# Mutating a nanobody against a sulfur carrier protein

The target was the molybdopterin synthase sulfur carrier subunit from Ruficoccus amylovorans.

Target sequence: MKQIKILYFGQLRQARGLAEETVNTPAETLAELFTLQSASHGLTLASRHLKMARNDEFCPPAEALCDGDTVAFLPPVCGG

Starting nanobody, numbered sequentially along the chain: QVKLEESGGGLVQAGGSLRLSCAASGSVHSLTYMGWFRQAPGKEREFVADINVIEDRTYYADSVKGRFTIYRDNYKNTVYLQMNSLKPEDTAVYYCNAQRIGRMKSYWGQGTQVTVSS

The predicted pose of the binder on its target:
Amino acid sequence: MKQIKILYFGQLRQARGLAEETVNTPAETLAELFTLQSASHGLTLASRHLKMARNDEFCPPAEALCDGDTVAFLPPVCGG
Amino acid sequence: QVKLEESGGGLVQAGGSLRLSCAASGSVHSLTYMGWFRQAPGKEREFVADINVIEDRTYYADSVKGRFTIYRDNYKNTVYLQMNSLKPEDTAVYYCNAQRIGRMKSYWGQGTQVTVSS
């Protein structure tokens, strides 16, 4: 289990109901984390449409998570 | 680089109304979303309402639908939250938020207290 801080941008804020949260997760990658969060909270935006960032740097969704990371999920602007 | 200034909070009896204002200044030209979150003591900061300032589309939390209305002025730098039929559970500090999605930038105001007494 890793402790991860998640920042939600755009319409993900409405979908999740939060701007940010800290979770304990078994997810190994950012993509896996988003999949778990989507399943838990009914987020309807597919992960292929998101930009993802780890510790303030954009990264591929397959990038590995480390305990204590901050992750951001950023949907497309204006037309996502 | 963006400053958000909230106003309009206060004490009101249940069933009453308040209007919150959030004025944005600074580098406001590329903001995409402006809206409101609230935080009661011991709880996470939860979404209330926002507006996509490009499309003028509004979104509401289920708990406030039909009671709260978000809108903005013609110059698009000030957003209002009209809160009607207030309940004691609406008591919280209300924070304005603005986001510049393409640059991973999110801005928060200092908050304004709303207290709804029964």

Every structure and outcome here was predicted, and none was measured.

1. Y33→S replaced a CDR1 tyrosine that lay against the target's G10. The predicted outcome was a loss for binding, and the starting design remained the parent. The variant had no reliable pose; serine was probably too short to cover the backbone that glycine leaves exposed.

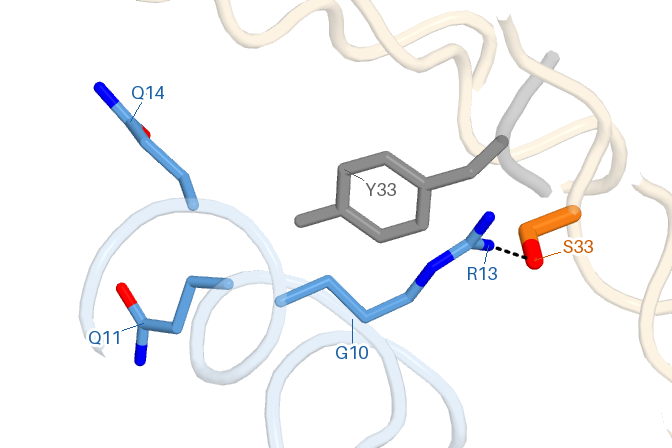
Y33→S near the target's G10 and R13, with the old side chain gray, the new one orange and target residues blue. Throughout, dashed lines are the polar contacts of just the one model drawn; the text goes by what most predictions agree on, which may be fewer bonds.

2. E55→K reversed a charge in CDR2, where glutamate had grazed the target's C78 and G79. Predicted affinity rose, making this the new parent. Lysine packed against C78, and the binder's Y33 reached the target's R13. A long, positive side chain may suit the target's C-terminal tail better than an acid.

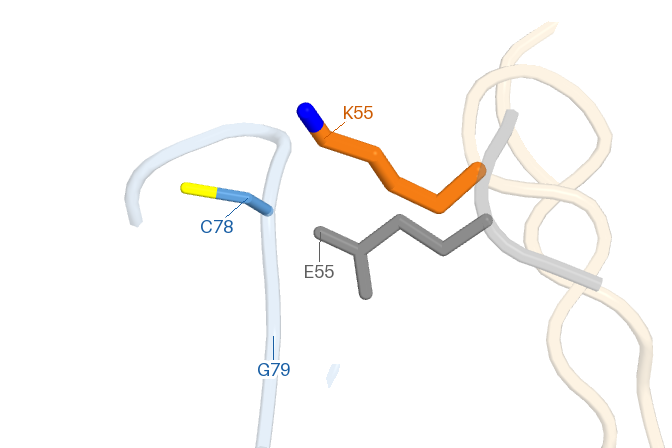
E55→K beside the target's C78 and G79.

3. Y33→V came with D50→E in CDR2. The tyrosine had touched the target's G10 and R13, while the aspartate salt-bridged R13 and hydrogen-bonded to Q14. I read the prediction as a large loss, with no dependable pose. Removing the ring or lengthening the acid could each have been responsible.

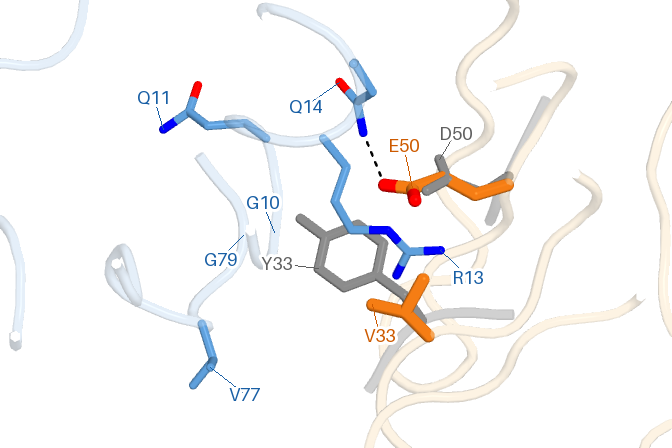
Y33→V and D50→E around the target's G10, R13 and Q14.

4. M104→I altered a CDR3 methionine resting on the target's A53, D56, F58 and L74. The variant was predicted to bind less strongly than the parent. Isoleucine picked up the target's F9 and E57 but lost L74, perhaps because its branched shape has less reach.

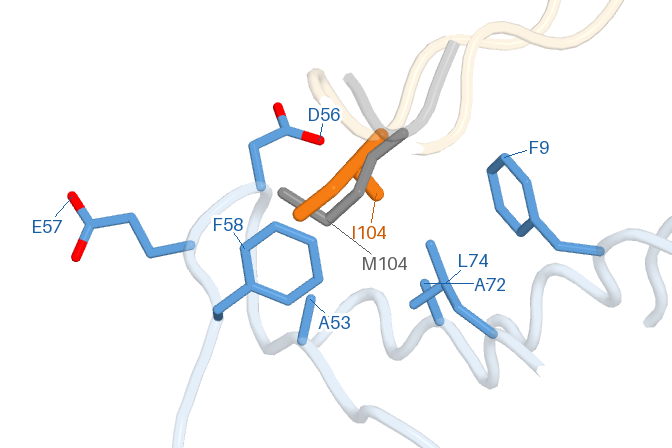
M104→I among the target's F9, A53, F58 and L74.

5. Q99→G removed a CDR3 side chain that packed on the target's F9 and R13 and hydrogen-bonded to R13 and the backbone of Y8 and G10. The computed result was a steep loss, without a trustworthy pose. Glycine could replace none of those side-chain contacts and may also have loosened the loop.

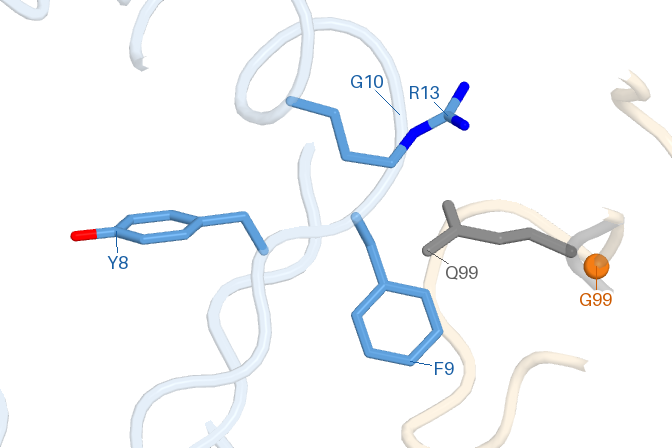
Q99→G laid onto the parent's pose, with the target's Y8, F9, G10 and R13.

6. T32→V swapped a hydroxyl for a methyl in CDR1, where threonine touched the target's V77. Modelled affinity fell. Valine still met V77, but the binder's K55 left the target's C78, and its Q99 lost the bond to the target's Y8 backbone. The hydroxyl may have helped position the surrounding loops.

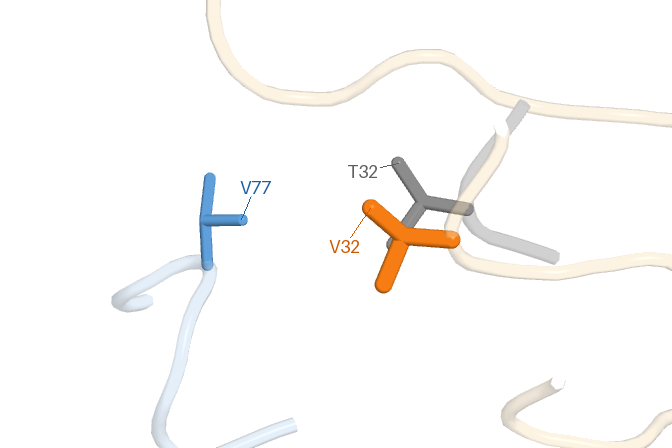
T32→V next to the target's V77.

7. I54→A in CDR2 was paired with M104→I. I54 had brushed the target's V77, and M104 sat on its A53, D56, F58 and L74. The prediction counted against this pair. Alanine made no lasting contact, and isoleucine met only the target's F9 and F58. Since M104→I had also lost alone, the alanine's share was unclear.

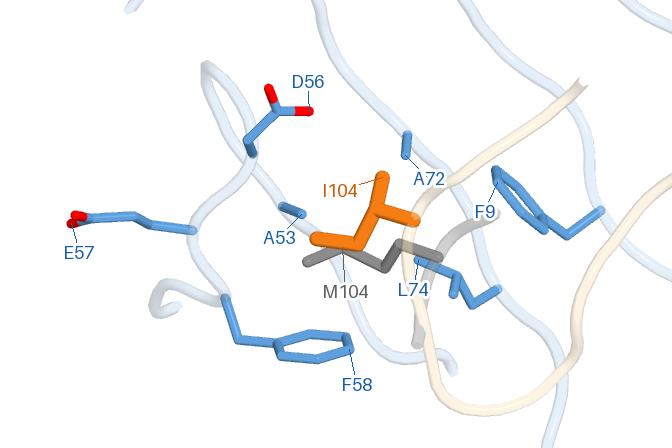
M104→I in the double variant, near the target's F9 and F58.

8. K105→Q neutralized a CDR3 lysine that skimmed the target's F9. The variant was expected to bind about as strongly as the parent, which was retained. Glutamine also skimmed F9, while small gains and a loss elsewhere apparently balanced out. The charge seemed dispensable in this parent.

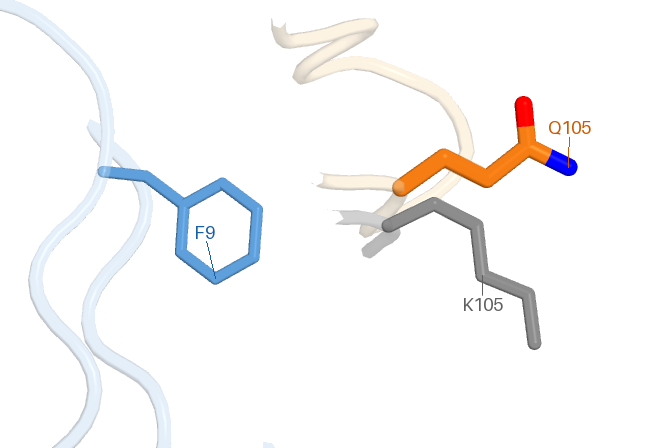
K105→Q beside the target's F9.

9. K55→G and Y59→D changed CDR2 residues that packed on the target's C78 and Q14, respectively. The outcome was weaker predicted binding. Glycine lost C78, while aspartate stayed on Q14. The binder's R57 gained a hydrogen bond to the target's Q11, but its D50 lost one to Q14. Either mutation could have carried the cost.

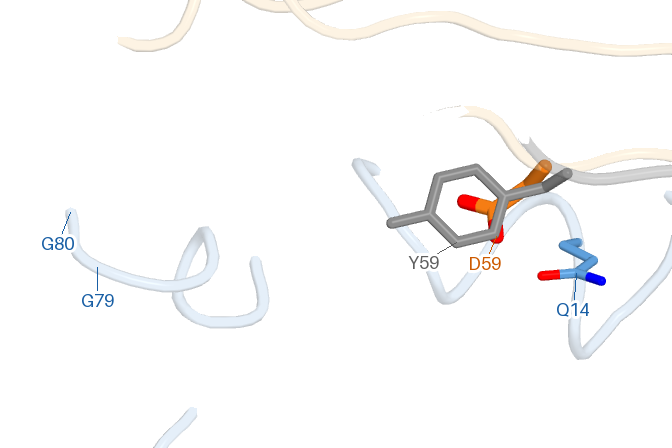
Y59→D with the target's Q14, G79 and G80.

10. M104→W put tryptophan where methionine met the target's A53, D56, F58 and L74. Computed affinity dropped sharply, and no convincing pose emerged. The rigid double ring was probably too bulky for a patch that accommodated slimmer side chains.

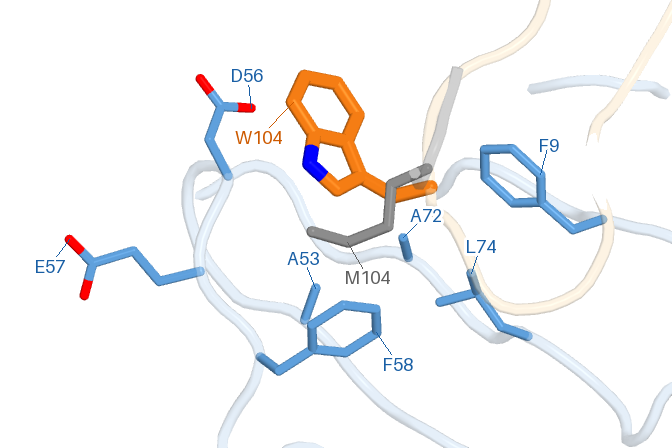
M104→W by the target's A53, D56, F58 and L74.

11. Q99→D introduced an acid where glutamine had contacted the target's Y8, F9, G10 and R13. This was a large gain in predicted binding and became the parent. Aspartate kept the packing and the G10 backbone bond, and formed a salt bridge with R13. The binder's S106 also bonded to that arginine, while its D50 and Y33 let go of it. Position 99 seemed the better place for a countercharge.

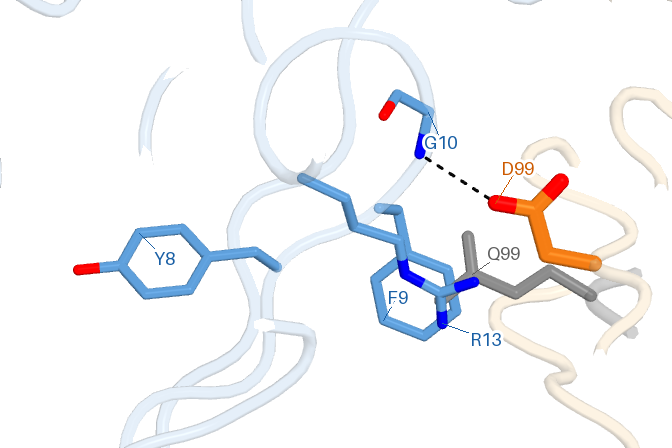
Q99→D with the target's Y8, F9, G10 and R13.

12. D99→E was combined with M104→I. The aspartate had engaged the target's F9, G10 and R13, and the methionine its A53, D56, F58 and L74. The variant was predicted to bind more strongly, so both mutations were carried forward. Glutamate preserved aspartate's contacts, including the salt bridge, and isoleucine traded L74 for E57. Isoleucine had hurt earlier, so its effect may depend on its neighbors, but neither mutation was tested alone on this parent.

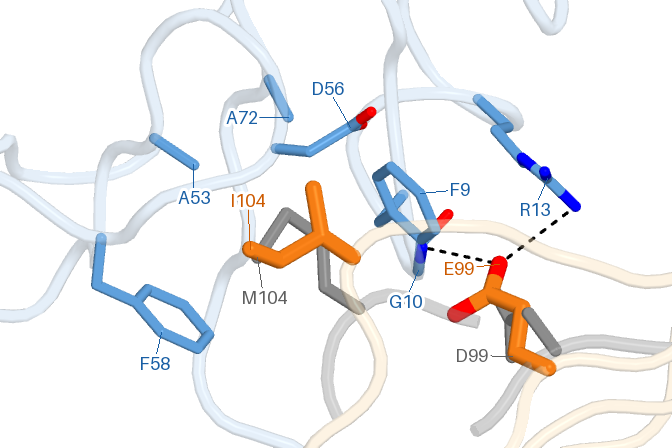
D99→E and M104→I near the target's R13, D56 and F58.

13. Y33→R accompanied R103→T in CDR3. The tyrosine had covered the target's G10, and R103 had lightly touched its F9 and L74. Predicted engagement suffered badly. R33 still met G10 and T103 grazed L74, but the binder's D50 lost the target's Q14. A positive charge near the target's R13 may have been unwelcome, though the two mutations could not be separated.

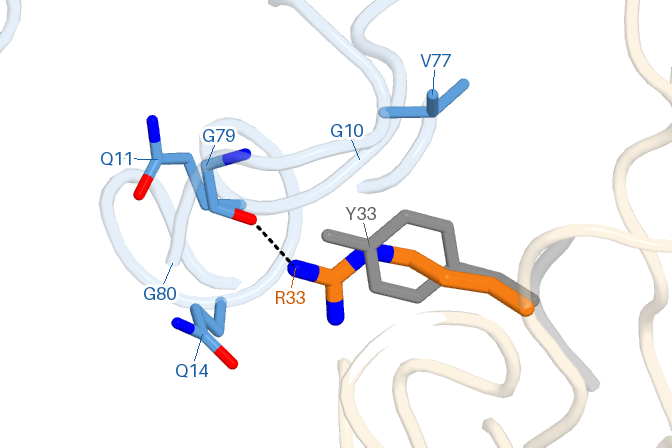
Y33→R near the target's G10, Q11 and Q14.

14. S106→Q lengthened a CDR3 residue that hydrogen-bonded to the target's R13. Modelled affinity held roughly steady, and the parent stayed. Glutamine instead bonded to the target's Y8 backbone and packed on F9, while the binder's D50 regained its R13 salt bridge. The exchange looked about even.

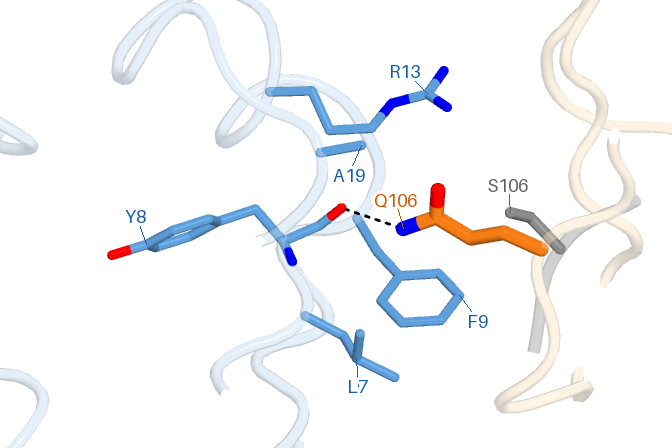
S106→Q with the target's Y8, F9 and R13.

15. N52→L in CDR2 came with R100→N in CDR3. N52 had hydrogen-bonded to the target's V77 backbone, and R100 had no stable contact. By prediction, this was a non-event for binding, and neither was kept. Leucine packed on the target's C78, and N100 stayed clear of the target. New packing by the binder's I101 and I104 may have offset the lost bonds.

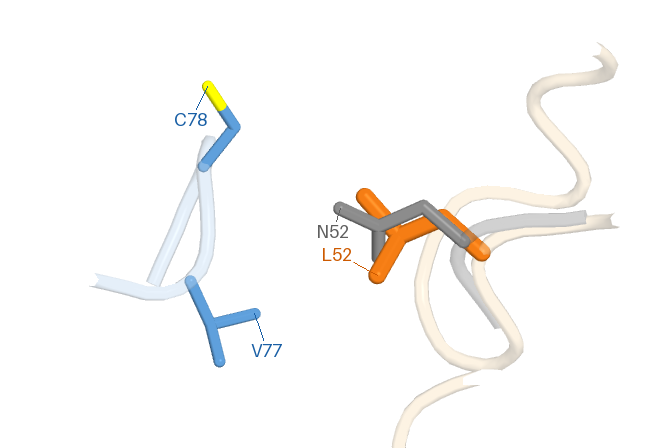
N52→L in the double variant, beside the target's V77 and C78.

16. N52→L alone replaced the same partner of the target's V77 backbone. The variant was computed to bind far less strongly than the parent. Leucine, whose side chain cannot hydrogen-bond, only grazed V77 and G79, and the binder's I54 slipped off V77. R100→N had apparently compensated in the previous variant, though the contacts did not show how.

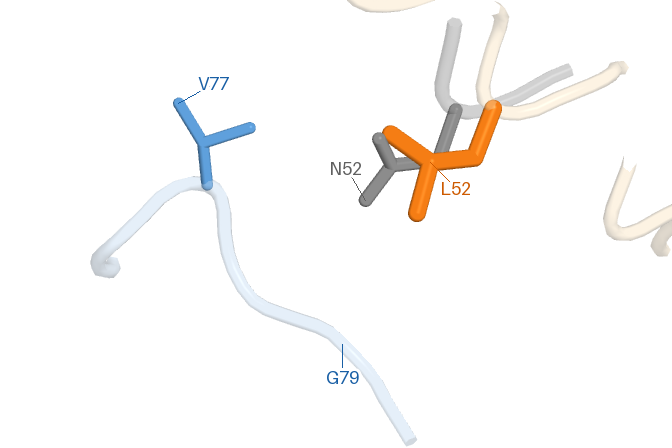
N52→L by the target's V77 and G79.

17. N52→S put a smaller polar residue in place of the asparagine bonded to the target's V77 backbone. The predicted effect was a loss. Serine made no persistent contact, suggesting that the bond needed asparagine's reach as well as its polarity.

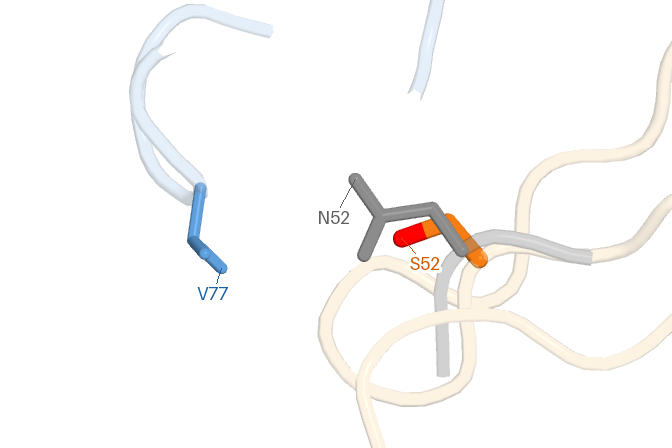
N52→S near the target's V77.

18. Y33→S was tried again on the current parent, whose tyrosine still lay on the target's G10. Expected affinity fell steeply. Serine left G10 and merely brushed the target's R13. The binder's D50 shifted toward R13, losing its packing on Q14, and its S106 lost the R13 bond. The ring probably helped organize this region.

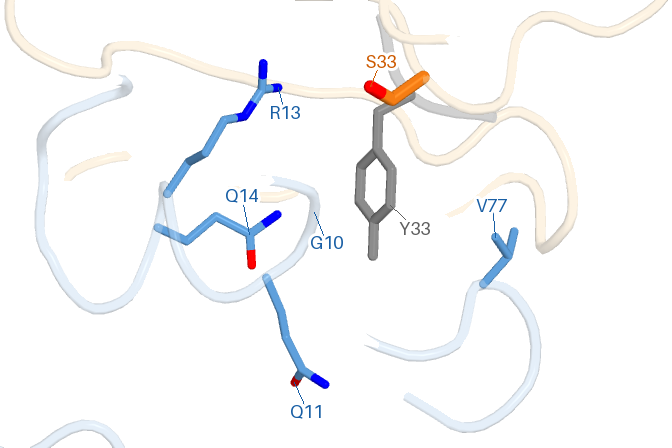
Y33→S with the target's G10, R13 and Q14.

The best design was variant 12, carrying E55→K, Q99→E and M104→I. It had a confidently modelled interface and far better predicted binding than the start.

Final sequence: QVKLEESGGGLVQAGGSLRLSCAASGSVHSLTYMGWFRQAPGKEREFVADINVIKDRTYYADSVKGRFTIYRDNYKNTVYLQMNSLKPEDTAVYYCNAERIGRIKSYWGQGTQVTVSS

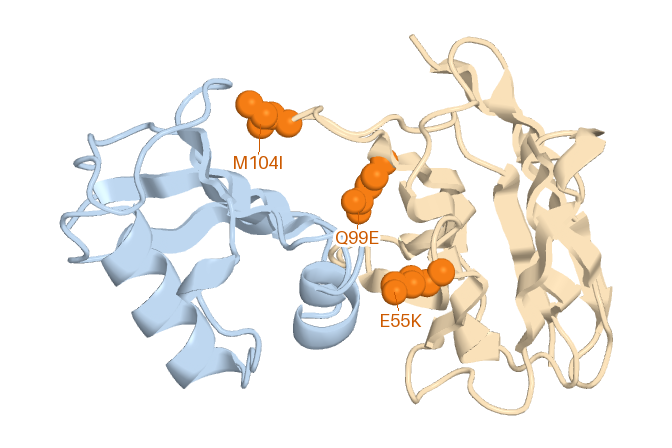
The final complex, with the target pale blue, the binder pale orange and the mutated side chains as orange spheres.

The predictions favored, above all, an acid at binder position 99 that pairs with the target's R13 and bonds to its G10 backbone. The binder's N97 and S106 also bonded to that arginine, and its Y33 covered the target's G10. Along the target's tail, they favored the binder's T32 against V77, N52 bonding to the V77 backbone, and K55 against C78. Position 104 suited a medium-sized hydrophobic residue facing the target's A53 and F58, with the choice of methionine or isoleucine apparently depending on context.

The binder's D50 and Y59 met the target's Q14, and framework residues F37, E44, F47 and W108, never varied, lay along the target's stretch from R13 to A19. Positions 105 and 106 each tolerated glutamine, although K105 was tested before it formed the final design's salt bridge with the target's D56. The predictions argued against glycine at 99, tryptophan at 104, valine at 32, giving up the ring at 33, and leucine or serine as a lone change at 52.